Binding a bacterial response regulator domain with a nanobody

The chemical problem at this site is to cover greasy side chains while satisfying the acidic groups and exposed backbone beside them, across a helix, a loop and a strand. The target is a bacterial response regulatory domain-containing protein. All structures here are computer models, and every effect on binding is predicted from them rather than measured.

Target: MSDTSSIRILTVDDHKMFREGLAMVLATQPDMDLVAQATNGREAIQQFRQHRPDITLMDLQMPEMNGLQAMVAIRKEFPDAKIIILTTYESDVGDALKLGARAYLLKTQLDKELLGTIRAVQAGPGS

Starting nanobody: QVQLVESGGGLVQAGGSLRLSCAASGYTDGIAYVGWFRQAPGKEREGVAAMSMFIPLTLYADSVKGRFTISRDKGKNTVYLQMDSLKPEDTATYYCAATVYYPDGSYVRQWGQGTQVTVSS

Predicted complex (target, then binder):
Amino acid sequence: MSDTSSIRILTVDDHKMFREGLAMVLATQPDMDLVAQATNGREAIQQFRQHRPDITLMDLQMPEMNGLQAMVAIRKEFPDAKIIILTTYESDVGDALKLGARAYLLKTQLDKELLGTIRAVQAGPGS
Amino acid sequence: QVQLVESGGGLVQAGGSLRLSCAASGYTDGIAYVGWFRQAPGKEREGVAAMSMFIPLTLYADSVKGRFTISRDKGKNTVYLQMDSLKPEDTATYYCAATVYYPDGSYVRQWGQGTQVTVSS
């Protein structure tokens, strides 16, 4: 039958319960596969290199290396990386977009916006 | 490597019940999440229910809340979907899938082959 190509997703967040919630949401979607998780920015870079995901969901507020620093590092090595920034603060939006995020989402909006945003970013402009 | 085998499908009249089983074998210690999905003819596959093997968290599609229950049997590496108050629109091929964690840090989704559920009016 239709074994469709799945959107391969890396999640990056330092909070275990939030990562588990994301993983469960993805587990209900037939077209989305969690391929790796990372708990900080350095680990995110390592996991991106290893798994080459289609979409990276990246938390901004992490210890050691924040999500903007991680995104910049990933995009320097992989210019076509599709990164969606997750944040609790609206004040971070301008920086994320200027540095190359494909989208951002407030964590308070994830229940309504996450899946549609993943699909829109995967499809690209004008799709 | 994980293998999943669904069973328990069949023909049932509207209002009836069925219990689907998803028996896992192989590298079952790595199973992190299990989901049930369905695909009716001419429609896209959709998620029905999911559970975590790590924490007591389950999710259900709105269309099945209150009628379907996902559960597991620890001793048998089997996940179940209890389907009550079945409706003709529940007719579909039902699939289970597992998100499996491997020691190299990767997750891989593994699908079962599916079992047919037909609900007659």

Residues are numbered sequentially along each chain, with no antibody numbering scheme. Every swap is in the binder, and each candidate is built from and compared with the working design, the best so far.

1. Q: Is Y107F expected to be affinity-enhancing or affinity-reducing? A: Expected to be enhancing. In CDR3, Y107 lies against target L34, V35, A36 and Q37 and makes a backbone-to-backbone hydrogen bond with V35. Phenylalanine keeps all of this. The contacts do not explain the gain, though shedding a hydroxyl with no evident partner may make the ring cheaper to bury. Y107F enters the working design.

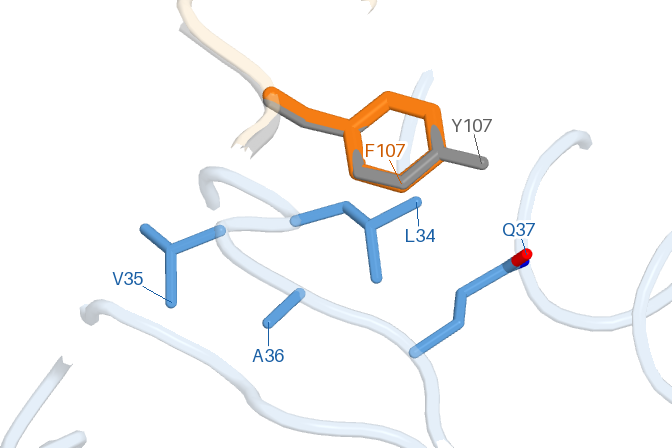
Y107F beside target L34, V35, A36 and Q37, with the old side chain gray, the new one orange and target residues blue. Dashes in these pictures mark polar contacts in a single prediction; the description keeps to bonds found in a majority of the models.

2. Q: Does T99I confer improved recognition of the target in the model? A: No, predicted recognition worsens sharply. T99 in CDR3 has no lasting contact with the target, yet with isoleucine there the model cannot place the binder reliably. No lost contact of T99 accounts for this, so the effect may be indirect. The swap is dropped.

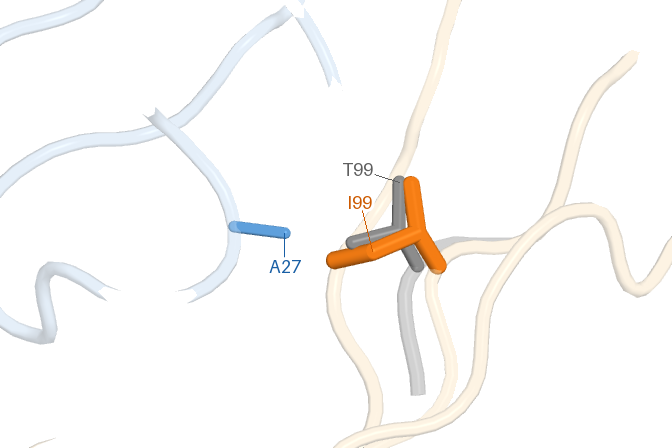
T99I with target A27.

3. Q: True or false: the variant with F54N and T99I is predicted to outperform the working design in binding the target. A: True, it is predicted to outperform it. I99 now rests against target A27, a suitable nonpolar partner. In CDR2, F54 only grazes target E20, and N54 makes no steady contact. Since T99I alone fares badly, F54N makes the difference in this background, perhaps by removing a poorly buried ring beside an acid. Both swaps carry forward.

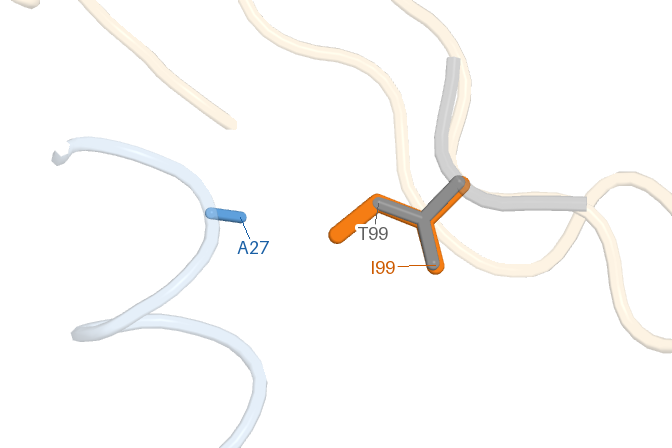
T99I with target A27.

4. Q: Are Y33F and D104K together expected to be affinity-enhancing or affinity-reducing? A: Expected to be strongly reducing. Y33 in CDR1 hydrogen-bonds to target E20 and leans on E20, A23 and M24. Phenylalanine keeps the packing but cannot make the bond. In CDR3, D104 brushes target Q50, whereas K104 makes a backbone hydrogen bond to target Q47. Binder W111 also loses touch with target P30. The missing hydroxyl is a plausible cause, but the swaps are not separated. Neither is kept.

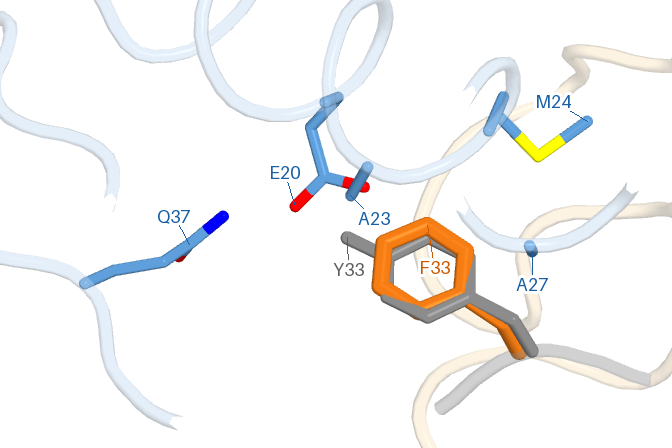
Y33F with target E20, A23, M24, A27 and Q37.

5. Q: Do A32S and I99T confer improved recognition of the target in the model? A: Yes, predicted recognition improves. Position 32 in CDR1 makes no steady target contact as alanine or serine, and restoring T99 gives up the contact with target A27. That contact is evidently dispensable, but the contacts do not explain the gain, and neither swap can take sole credit. The working design now carries A32S, F54N and Y107F.

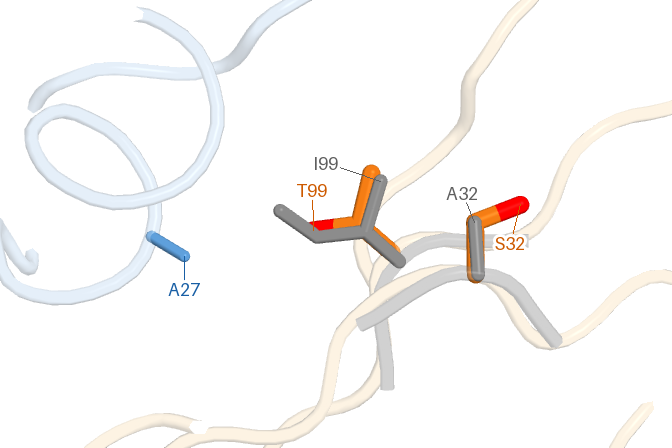
I99T and A32S, shown with target A27.

6. Q: True or false: the variant with L57M and R109E is predicted to outperform the working design in binding the target. A: False, it is predicted to underperform badly. L57 in CDR2 covers target E20 and M24. R109 in CDR3 hydrogen-bonds to the backbone of target L26, Q29 and M32 and forms a salt bridge with target D33. The candidate has no dependable binding pose. Glutamate cannot donate those bonds and would repel D33, making it the likelier culprit, although L57M may contribute. Both are discarded.

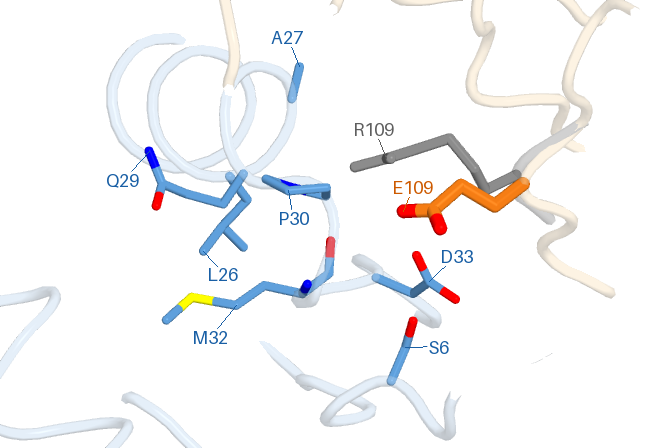
R109E, laid onto the earlier design's pose, with target L26, A27, Q29, P30, M32 and D33.

7. Q: Are S52G and F107S together expected to be affinity-enhancing or affinity-reducing? A: Expected to be strongly reducing. S107 retains the backbone bond with target V35 and adds a hydrogen bond to the backbone of target L34, but the ring's packing along the strand is gone. In CDR2, S52 skims target E20 and M24, and G52 skims only M24. Elsewhere, binder Y33 loses its packing against E20, I55 its contact with target M17, and R109 its salt bridge with target D33. Losing the ring may loosen the whole interface, though glycine could share the blame. Neither swap stays.

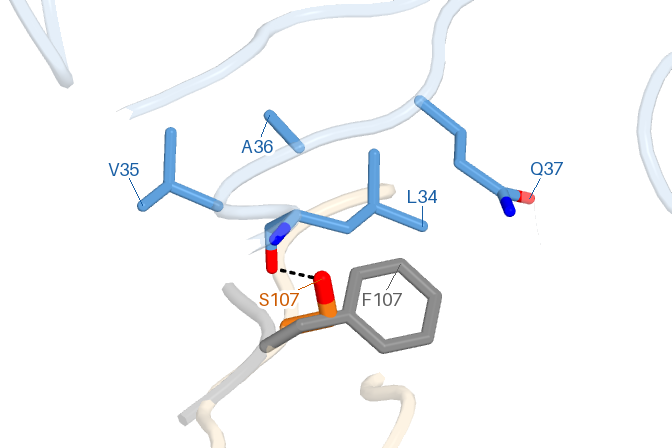
F107S with target L34, V35, A36 and Q37.

8. Q: Does Y33L confer improved recognition of the target in the model? A: No, predicted recognition is much worse. Leucine still meets target A23 and M24 and adds A27, but it loses both the hydrogen bond and the packing that tyrosine offers target E20. Together with candidate 4, this suggests that nonpolar contact alone is not enough here. Y33 stays.

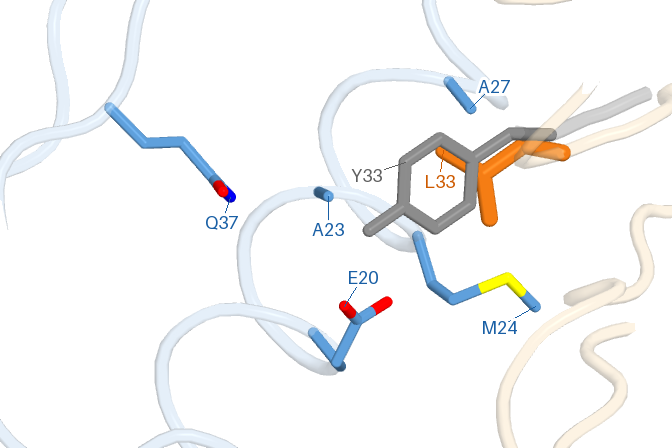
Y33L with target E20, A23, M24, A27 and Q37.

9. Q: True or false: the T58L variant is predicted to outperform the working design in binding the target. A: False, it is predicted to underperform. Position 58 in CDR2 has only glancing contact with target M24, as threonine or leucine. Binder N54 gains a hydrogen bond and packing with target E20, and binder S106 settles against target H51, so the contacts do not explain the decline. Added contacts need not mean a better design. T58 stays.

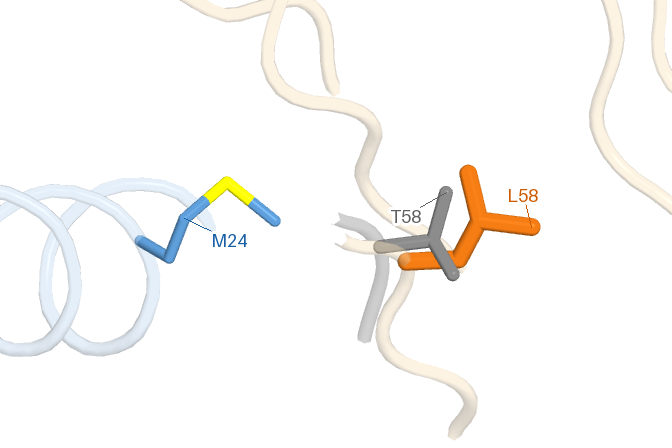
T58L with target M24.

10. Q: Is F107R expected to be affinity-enhancing or affinity-reducing? A: Expected to be strongly reducing. F107 lies along target L34 through Q37, and with arginine in its place the model finds no convincing arrangement of the two proteins. A flexible, charged side chain is probably a poor substitute for a flat ring on this largely nonpolar stretch, which fits the result with serine. F107 stays.

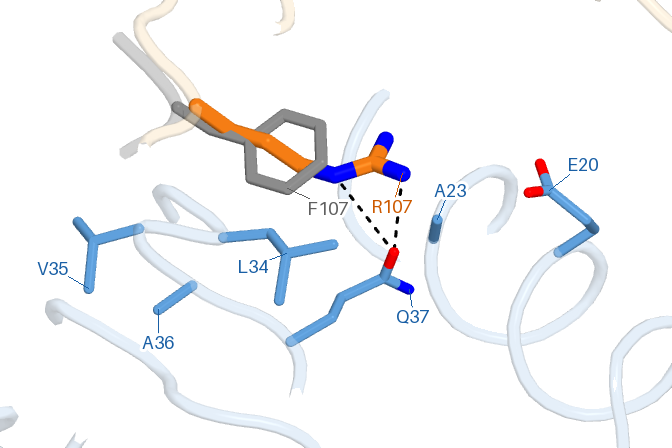
F107R with target E20, A23, L34, V35, A36 and Q37.

11. Q: Do I55W and R109T confer improved recognition of the target in the model? A: No, predicted recognition falls steeply. I55 in CDR2 sits against target M17 and E20, while R109 engages target D33 and the nearby backbone. With both replaced, the binder's placement becomes uncertain. Threonine lacks arginine's reach and charge, and tryptophan may crowd the helix, so either could be responsible. Both are dropped.

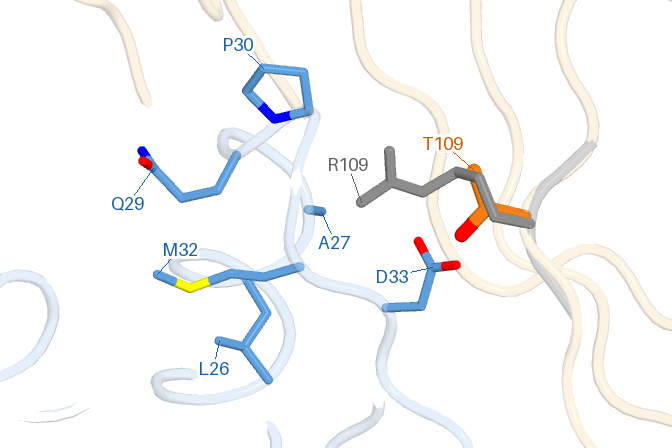
R109T, laid onto the earlier design's pose, with target L26, A27, Q29, P30, M32 and D33.

12. Q: True or false: the S52E variant is predicted to outperform the working design in binding the target. A: False, it is predicted to fall far behind. S52 lies at the edge of contact with target E20 and M24, and the glutamate variant yields no trustworthy pose. A longer, negative side chain could crowd M24 and repel E20, so even a lightly engaged position may be tightly constrained. S52 stays.

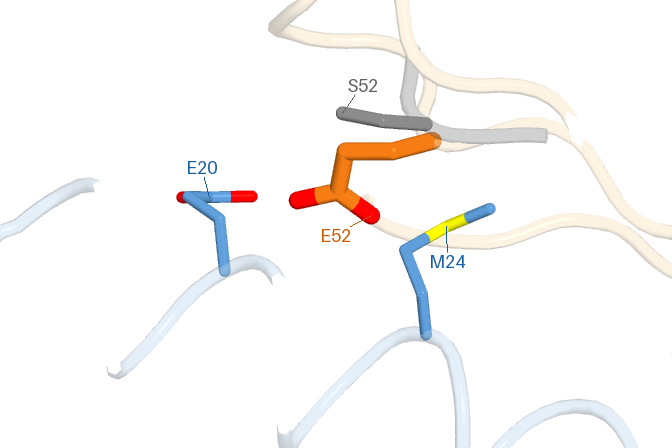
S52E, laid onto the earlier design's pose, with target E20 and M24.

13. Q: Are Y33H and M51Y together expected to be affinity-enhancing or affinity-reducing? A: Expected to be reducing. Histidine preserves the hydrogen bond to target E20 and the contacts with target A23 and M24, but no longer packs against E20, which binder N54 now does. Position 51 in CDR2 just brushes M24 either way. The decline is milder than in the candidates with F33 or L33, consistent with the hydrogen bond mattering, although M51Y clouds the comparison. Neither swap is kept.

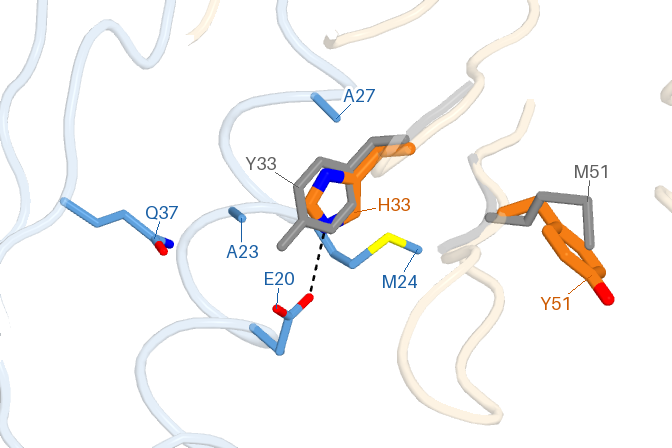
Y33H and M51Y with target E20, A23, M24, A27 and Q37.

14. Q: Do L57Q and L59I confer improved recognition of the target in the model? A: No; predicted recognition is essentially unaffected. In CDR2, I59 covers target M24, V25 and T28 just as leucine does. Q57 holds on to M24 but loses target E20, and binder Y33 also stops packing against E20. These losses appear tolerable, perhaps because M24 remains covered. The working design is unchanged.

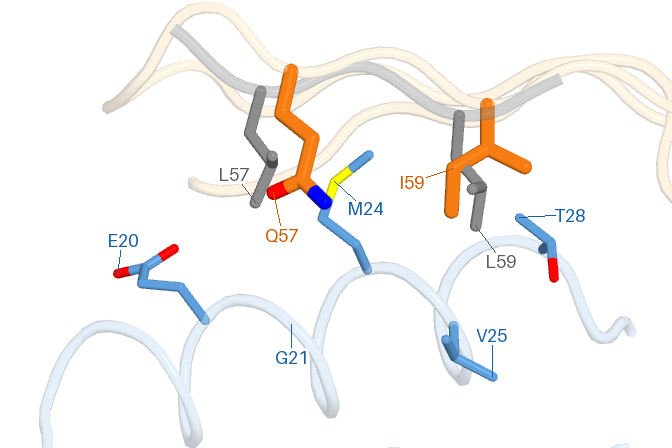
L59I and L57Q with target E20, G21, M24, V25 and T28.

15. Q: True or false: the A50P variant is predicted to outperform the working design in binding the target. A: False, it is predicted to do far worse. A50 in CDR2 makes faint contact with target M24, A27 and T28, and with proline the model cannot settle on a binding mode. Proline restricts the backbone and removes its amide hydrogen, which may distort the strand leading into the loop. A50 stays.

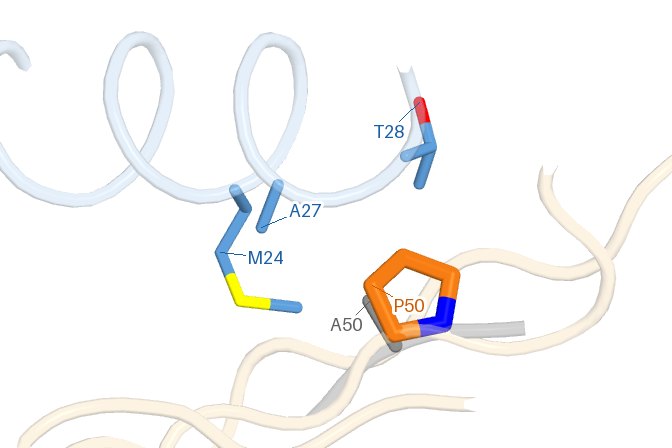
A50P, laid onto the earlier design's pose, with target M24, A27 and T28.

The best design overall is candidate 5, which carries A32S, F54N and Y107F. It is predicted to bind far better than the start, and its interface is modelled with confidence.

Final nanobody: QVQLVESGGGLVQAGGSLRLSCAASGYTDGISYVGWFRQAPGKEREGVAAMSMNIPLTLYADSVKGRFTISRDKGKNTVYLQMDSLKPEDTATYYCAATVYYPDGSFVRQWGQGTQVTVSS

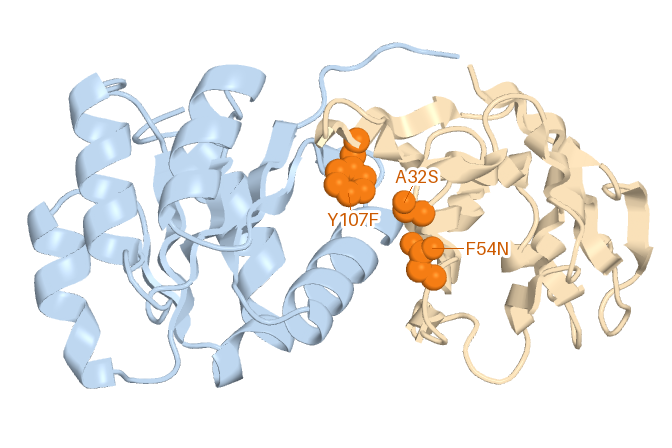
The whole final complex, with the target pale blue, the binder pale orange and the side chains that differ from the start as orange spheres.

The predictions favor a binder that grips the target's strand, loop and helix together. On the strand, they favor a nonpolar aromatic ring at binder position 107, lying along target L34 through Q37 with its backbone bonded to V35. At 109 they favor arginine, which reaches target D33 and the backbone of L26, Q29 and M32, although both replacements came with a second swap. Binder framework residues F37, R45 and W111 gather around target P30 and are untested.

On the helix, the predictions favor tyrosine at binder position 33, offering a ring to target A23 and M24 and a hydrogen bond donor to E20. Binder I55, L57 and L59 cover the surface from target M17 to T28, with glutamine at 57 and isoleucine at 59 tolerated as a pair. The predictions argue against a small or charged residue at binder position 107, loss of the donor at 33 or the arginine at 109, glutamate at 52, leucine at 58 and proline at 50.